# A nanobody against a MerR family regulator

A single tyrosine, the only aromatic residue in the site, sat on a helix beside a patch of aliphatic side chains and a short loop. The target was a MerR family transcriptional regulator from Aneurinibacillus aneurinilyticus, possibly just one domain of it. Every structure and binding outcome here came from a prediction model, and none was measured.

Target: MHTYTAKQITDILQSEGQNINLRTVRYCTQIGILPPLELVGNKRVYTDHHLYYIRAVLTLAKTGESLASIQEKLQSLSLEAIKKISEQMPLYHSERVLENQTHKISED

Starting nanobody: QVQLQESGGGLVQPGGSLRLSCAASGDIFRHSILGWYRQSPGKQRELVATISSSGRTNHVYSVKGRFTISRENAKNAWYLQMNSLKPEDTGVYYCHAQGTLTNESWGQGTQVTVSS

Here is the predicted structure of the unmutated complex.
């Protein structure tokens, strides 16, 4: 099981192209939309399960869905269902970015 | 623009009680996670409690059993009942509403002072 700080979670998600900051990761933790943090030694840490949950939140948020609605959905879902939603996060294709930046150099 | 207005702050002795209220203009709060934050002197603003649109609550450990968040959807209002107050509860209390992941609203704050 991989463990992370809130900063490491934020950096991972940003490296995956997500517009998220440390404050938002911590807010999701504080409101209980994520599972409880794991205790390793005397530190509370994030795990891969927390990444699945945050990715699921980000995926559902792309449609403009309220955070309240997202929270209710995740509370009713199994870990397997949350993993399936989280796997959709990297599917946002850069094709839209290329279209919006038509002056950029194309690799085609 | 949604506006949030706190009331109910004041001076109270240790062990006393206060009830904070937040009134909202507009109905987007049926779809928000509602909350209370506080800021003690020399500290960053911290979450105290949240309540979801379905009424599910979360309280930080330091206030569990003493503070209770509640909401009244018909009035677009939510509350923080604060019992067994301690000097460390002193600070400015802010109501907060989180609509989408990126949209939020804040009240202007109400002072709570717990002192003998």
């Amino acid at each position: 099981m991989h463990t992370y700080t809130a900063k490491q979670i934020t950096d991972i998600l940003q490296s995956e192209g997500q517009n998220i900051n440390l404050r938002t990761v911590r807010y999701c933790t504080q409101i209980g939309i994520l599972p409880p943090l794991e205790l390793v030694g005397n530190k509370r840490v994030y795990t891969d399960h927390h990444l699945y949950y945050i990715r699921a939140v980000l995926t559902l948020a792309k449609t403009g869905e309220s955070l309240a609605s997202i929270q209710e959905k995740l509370q009713s879902l199994s870990l397997e269902a949350i993993k399936k939603i989280s796997e959709q996060m990297p599917l946002y294709h850069s094709e839209r970015v290329l279209e919006n930046q038509t002056h950029k150099i194309s690799e085609d | 623009q949604v506006q949030l207005q706190e009331s109910g702050g004041g001076l109270v002795q240790p062990g006393g009680s206060l009830r904070l209220s937040c009134a909202a203009s507009g109905d987007i709060f049926r779809h928000s996670i509602l909350g209370w934050y506080r800021q003690s002197p020399g500290k960053q603003r911290e979450l105290v409690a949240t309540i979801s649109s379905s009424g599910r609550t979360n309280h930080v450990y330091s206030v569990k059993g003493r503070f209770t968040i509640s909401r009244e959807n018909a009035k677009n209002a939510w509350y923080l009942q604060m019992n067994s107050l301690k000097p460390e509860d002193t600070g400015v209390y802010y109501c907060h509403a989180q609509g989408t992941l990126t949209n939020e609203s804040w009240g202007q704050g109400t002072q709570v002072t717990v002192s003998s």

Numbering runs sequentially along each chain, not by an antibody scheme. Each mutant was built on and compared with the incumbent, the best design up to then. All mutations were in the binder.

## H31K + N58T

In CDR1, H31 grazed target S66 and A68; in CDR2, N58 lay against target I31 and hydrogen-bonded to its backbone. The mutant scored above the starting design and became the incumbent. T58 still packed on that isoleucine but bonded to the backbone of target Q30, while K31 remained peripheral. Threonine's pairing of hydroxyl and methyl may have suited this spot, though neither mutation was tested alone.

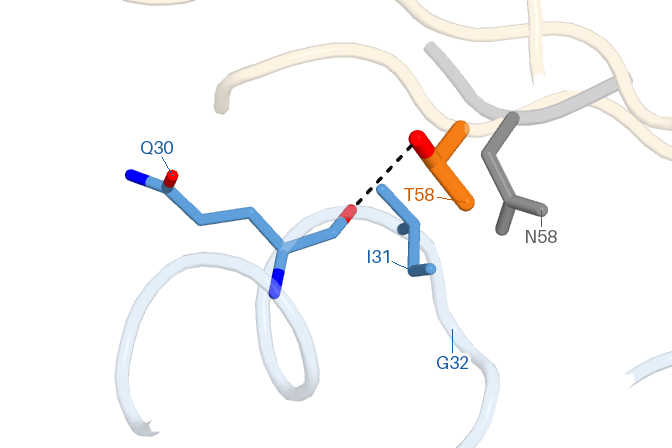
N58T beside target Q30, I31 and G32, with the old side chain gray, the new one orange and target residues blue. These views use one predicted model apiece and draw its polar contacts as dashes; the discussion ignores those that don't recur across predictions.

## S52F + L101H

S52 in CDR2 only brushed target Q71, whereas L101 in CDR3 rested on target V57, A61 and L67. Predicted binding was far weaker, and no reliable pose emerged. A polar imidazole probably suited that aliphatic patch poorly, although the bulk of F52 could also have interfered.

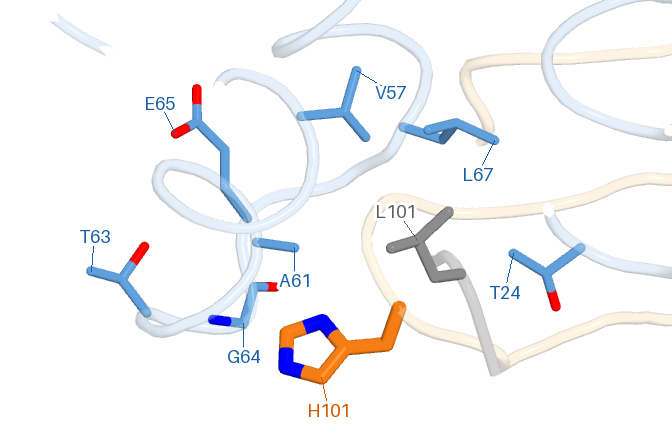
L101H laid onto the earlier design's pose, near target T24, V57, A61 and L67.

## S53Y + T58Y

S53 in CDR2 hydrogen-bonded to target E72, and T58 engaged target Q30 and I31. The double tyrosine scored far below the incumbent. Y53 lay on target A68 and Y58 on Q30, with both hydrogen bonds gone, and binder I33 lost target I31. The rings may have held the binder off that isoleucine.

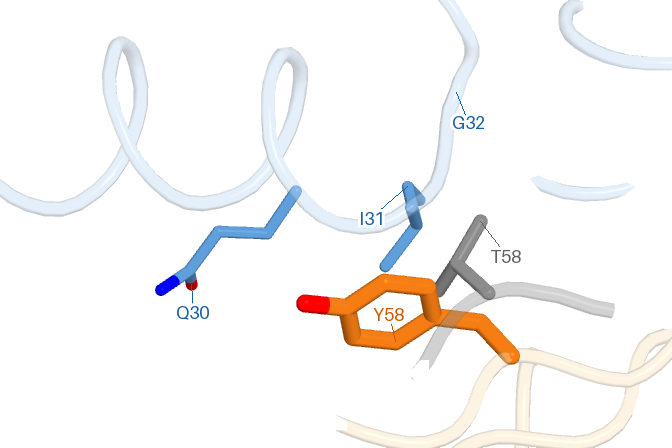
T58Y with target Q30, I31 and G32.

## S53F + G99S

This pair replaced S53, partner of target E72, and G99 in CDR3, which bonded backbone to backbone with target L67. The score was essentially unchanged, so the incumbent stayed. F53 packed on E72, and S99 kept the backbone bond. Binder K31 gained contacts with target S66 and A68 while binder I33 and L101 lost some packing, perhaps an even trade.

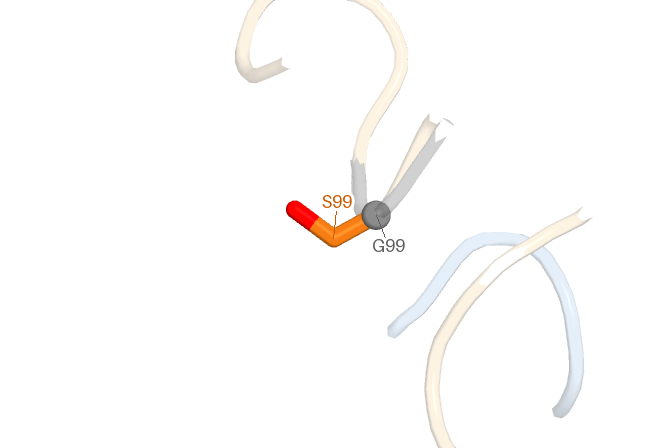
G99S, with no target residue close enough to draw.

## R56Y + T58S

R56 in CDR2 just reached target Q75, and T58 sat against target I31. The mutant was inferior by the score. Y56 packed on target G32; S58 hydrogen-bonded to target Q30, backbone included, but no longer packed on I31. Losing either the methyl or the arginine could have been responsible.

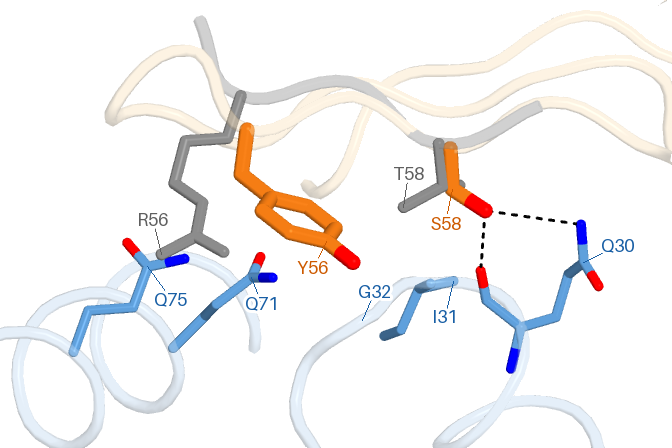
T58S and R56Y near target Q30, I31, G32 and Q75.

## R56L + T58W

Here hydrophobic residues replaced R56, at the edge of target Q75, and T58, beside target Q30 and I31. This mutant was predicted to bind far worse. L56 made only glancing contacts, and W58 lay on Q30 without the hydrogen bond or the I31 packing. Like tyrosine, tryptophan was probably too large there.

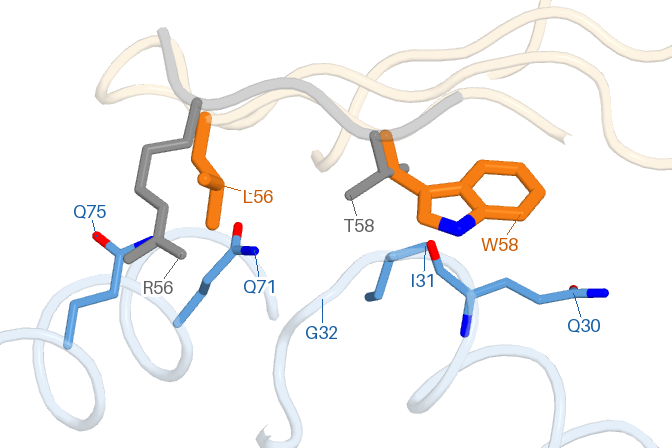
T58W and R56L near target Q30, I31, Q71 and Q75.

## K31H + L101Q

K31 skimmed target S66, L67 and A68, while L101 covered target V57, A61 and L67. The mutant fell far below the incumbent in score, with no dependable pose. Since histidine at 31 had been compatible with the starting complex, the likelier culprit was a polar amide facing the hydrophobic patch.

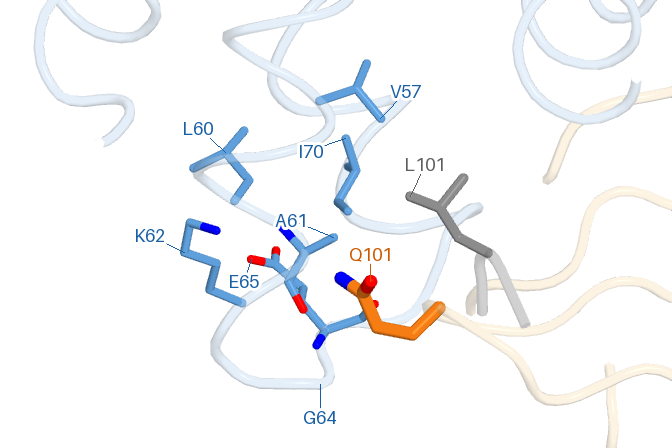
L101Q laid onto the earlier design's pose, near target V57, L60, A61 and I70.

## S54N + T58S

S54 in CDR2 lightly touched target E72 and Q75, and T58 contacted target Q30 and I31. Predicted binding was about level, and the incumbent was retained. N54 gained a hydrogen bond to Q75; S58 kept the Q30 backbone bond but gave up I31. Either these offset each other, or serine cost little and R56Y explained the earlier decline.

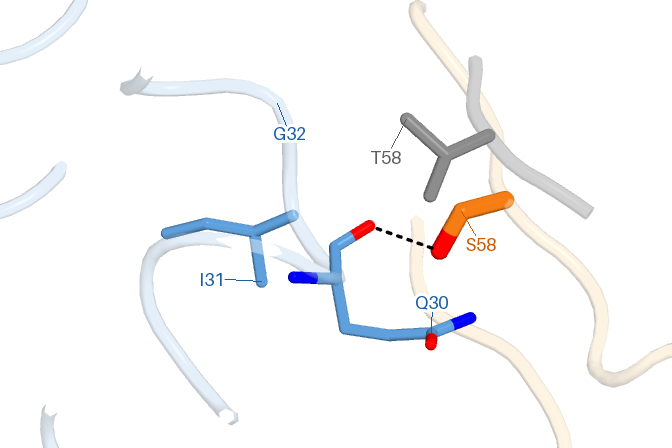
T58S beside target Q30, I31 and G32.

## G99A + N103R

In CDR3, G99 held the backbone bond to target L67, and N103 had no persistent contact. The mutant was superior by the score, and both mutations were carried forward. A99 kept the bond, and R103 found no steady partner either. Binder K31 gained contacts with target S66 and A68, and binder S54 a backbone bond to target E72, though binder L101 lost target L67. Alanine may have stiffened the loop, but its share of the gain was not isolated.

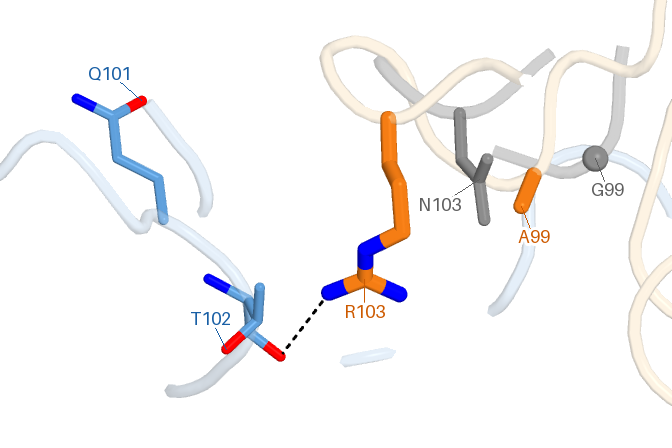
G99A and N103R, with target Q101 and T102.

## R56S + T58A

By now R56 packed on and hydrogen-bonded to target Q75, while T58 still engaged target Q30 and I31. Shortening both gave weaker predicted binding. S56 had no lasting contact, A58 scarcely reached Q30, and binder S54 lost its bonds to target E72. CDR2 had apparently lost too much of its grip.

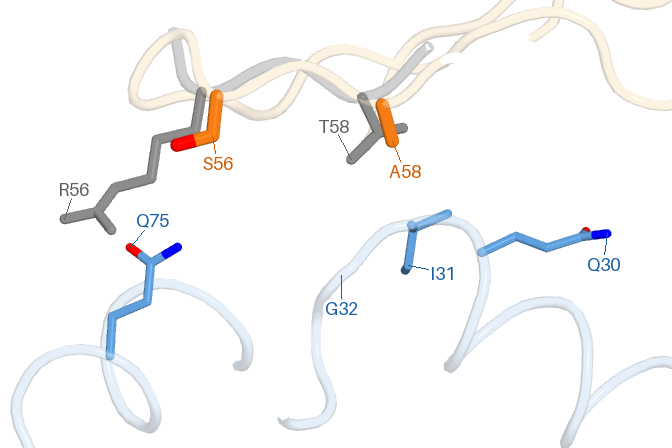
T58A and R56S near target Q30, I31 and Q75.

## K31F + R103D

K31 packed on target S66 and shared a backbone bond with target A68; R103 had no stable partner. The mutant scored far lower and could not be placed with confidence. A ring may have crowded the loop, or the charge reversal may have mattered, but the contacts did not settle it.

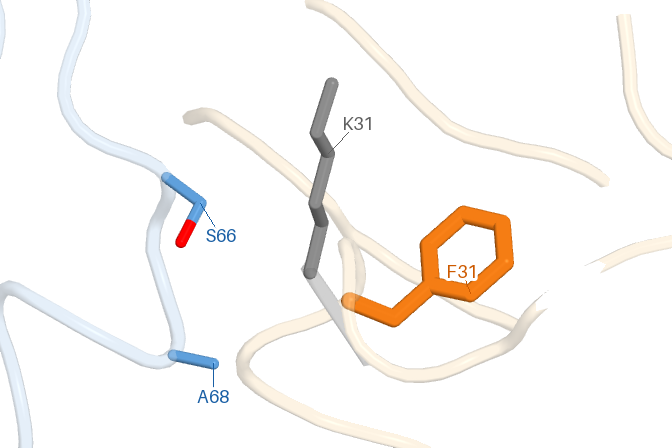
K31F laid onto the earlier design's pose, beside target S66 and A68.

## S53P + S54V

Both serines hydrogen-bonded to target E72. Their replacement was predicted to bind better and became the incumbent. P53 packed on target A68 and V54 on E72, which now formed a salt bridge with binder R56. Binder L101 added target T24, while binder K31 lost its firmer contacts. Removing the hydroxyls may have freed the glutamate for the arginine, with proline perhaps steadying the turn.

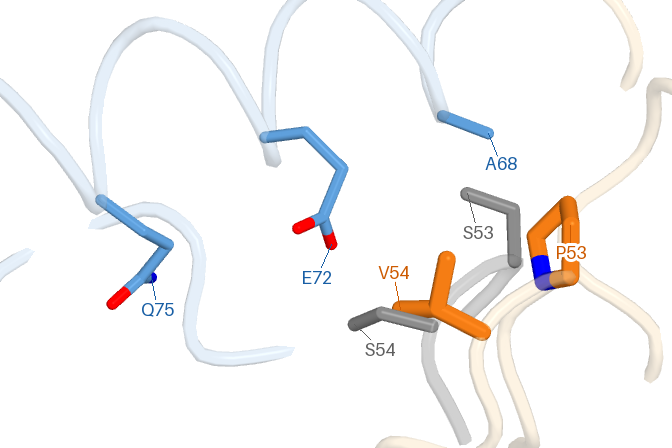
S54V and S53P against target A68, E72 and Q75.

## I33M + P53F

I33 in CDR1 spanned target I31, L67 and A68, and P53 also touched A68. Predicted binding was much weaker. M33 traded A68 for target Q71, and F53 lay on A68 and E72, but the binder's R56 salt bridge and V54 packing disappeared. Phenylalanine at 53 had been tolerated earlier, so the methionine or the altered CDR2 setting probably mattered.

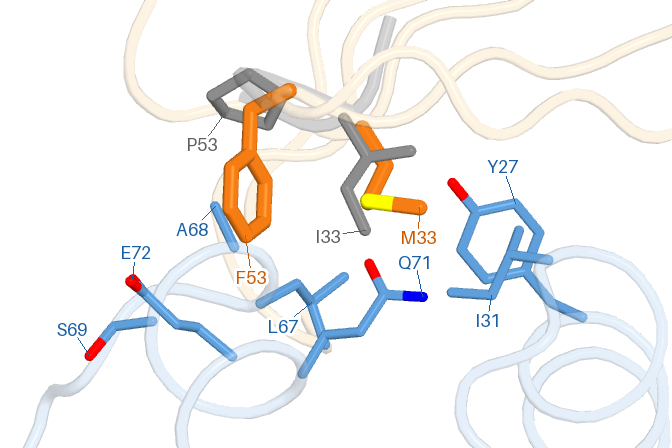
I33M and P53F among target I31, L67, A68, Q71 and E72.

## T50L + S52T

In CDR2, T50 grazed target I31 and S52 grazed target Q71. The mutant was far inferior by the score. L50 did pack on I31, and T52 remained marginal, but binder T58 lost I31 and binder V54 lost target E72. The added bulk may have displaced neighbouring contacts.

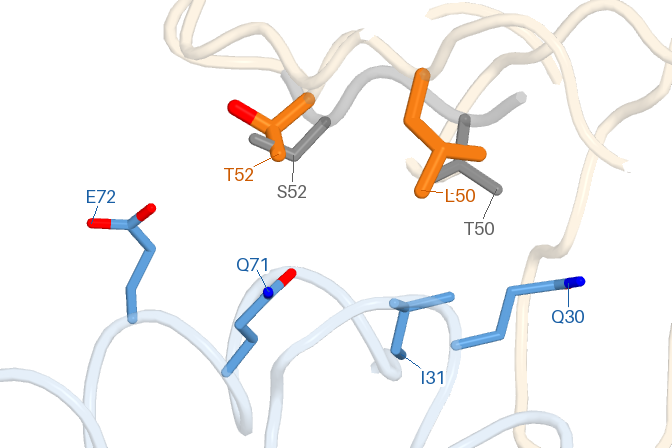
T50L and S52T near target Q30, I31, Q71 and E72.

## K31R + A99K

K31 was again only brushing target S66 and A68, and A99 bonded to the backbone of target L67. The score hardly moved, and neither mutation was kept. R31 and K99 reproduced those contacts, suggesting that both side chains pointed largely into solvent.

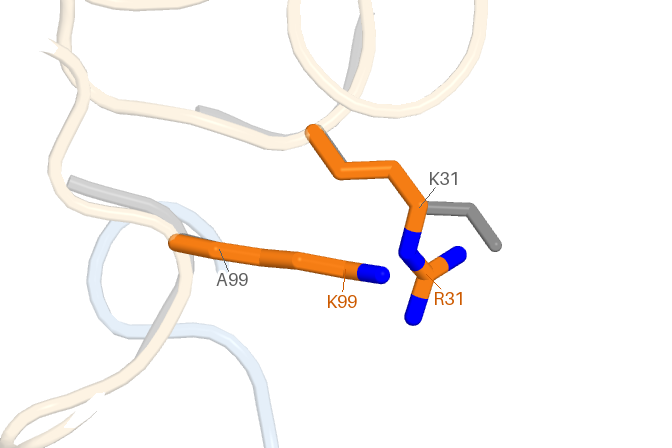
A99K and K31R, with no target residue near enough to draw.

## I33V + A99R

I33 bridged target I31, L67 and A68, while A99 met L67 through its backbone. This mutant was predicted to bind much worse. R99 preserved the bond, but V33 reached only L67. Because lysine had been tolerated at 99, the shortened side chain at 33 was the more plausible cause.

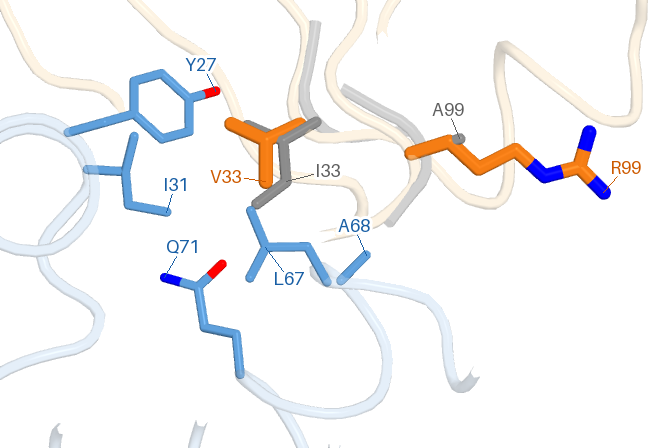
I33V and A99R near target Y27, I31, L67 and A68.

## R56H + E104S

R56 formed a salt bridge with target E72 and packed on Q75; E104 in CDR3 paired with target R23. The mutant scored well below the incumbent, a large drop. Neither new residue held a contact, and binder V54 came off E72. Losing both ion pairs probably explained it, in unknown proportions.

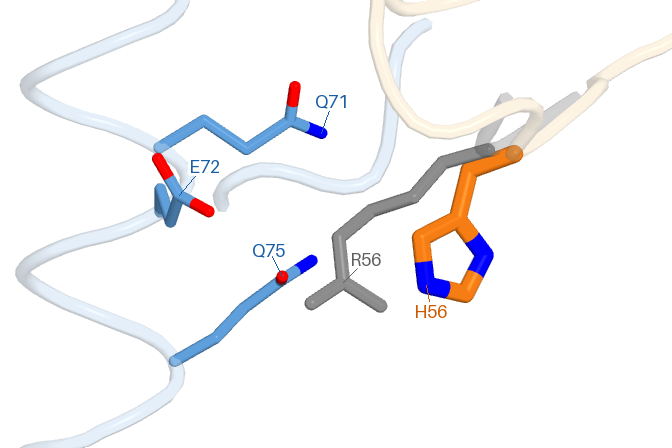
R56H near target Q71, E72 and Q75.

## V54L + H96F

V54 rested on target E72, and H96 in CDR3 on target Y27. Predicted binding was far weaker, with no trustworthy pose. Leucine may have been too long, or phenylalanine may have lacked a polar interaction that histidine supplied; the two could not be separated.

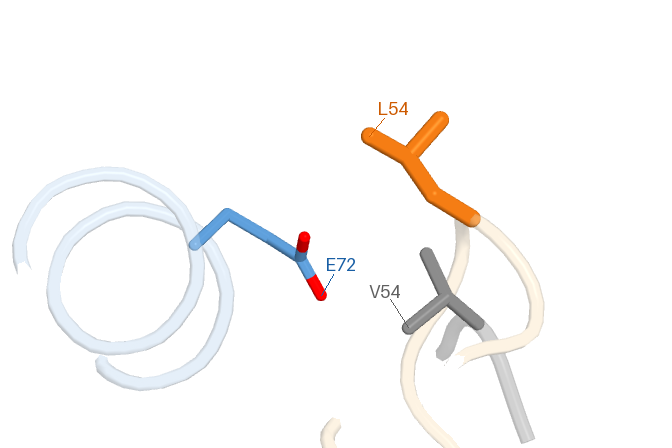
V54L beside target E72.

## A99N + T100E

A99 bonded to the backbone of target L67, and T100 in CDR3 skirted the target from G64 to L67. The mutant was greatly inferior by the score and had no convincing pose. As position 99 had accepted varied side chains, repulsion between E100 and target E65 was a reasonable guess.

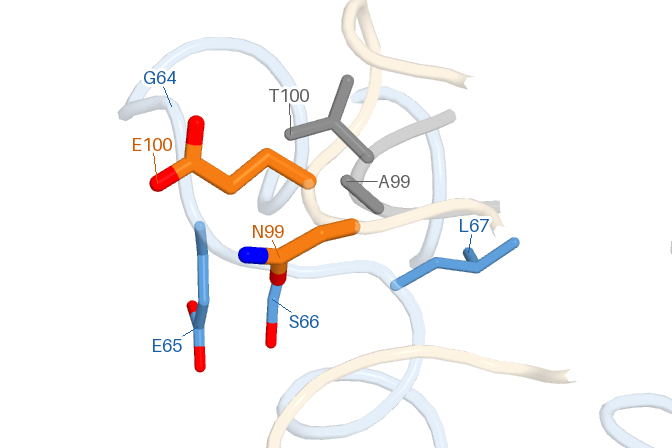
T100E and A99N laid onto the earlier design's pose, along target G64, E65, S66 and L67.

## The final design and what the target wants

The best design was the S53P + S54V mutant, carrying H31K + S53P + S54V + N58T + G99A + N103R in all. It scored far above the start, with a confidently predicted interface.

Final nanobody: QVQLQESGGGLVQPGGSLRLSCAASGDIFRKSILGWYRQSPGKQRELVATISPVGRTTHVYSVKGRFTISRENAKNAWYLQMNSLKPEDTGVYYCHAQATLTRESWGQGTQVTVSS

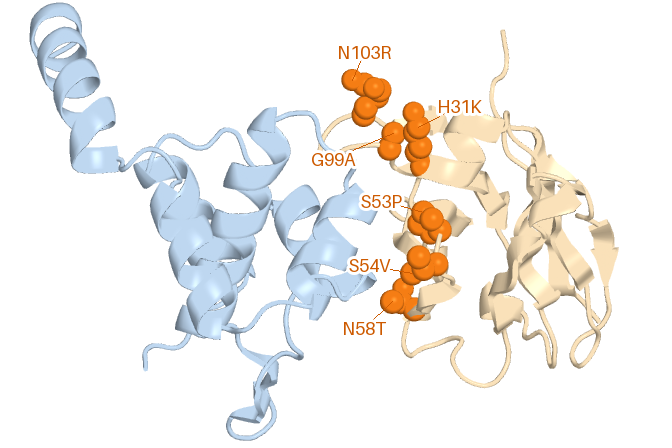
The final complex, target pale blue and binder pale orange, with side chains that differ from the start as orange spheres.

The predictions favored an aliphatic centre: binder L101 on target T24, V57, A61 and L67, and binder I33 across target I31, L67 and A68. Binder H96 and Q98 covered target Y27, and framework L47 lay on target Q30. Binder position 99 contributed a backbone bond to target L67, with alanine in the best design.

Around that centre, they favored complementary charges, binder R56 with target E72 and binder E104 with target R23. In CDR2 they preferred compact residues: P53 on target A68, V54 on target E72 and T58 on target I31.

They disfavored mutants with polar residues at binder 101, aromatics at 58, extra bulk at 50 and 52, glutamate at 100, or replacements for I33 or R56. Because mutations always came in pairs, each of these preferences remained an inference.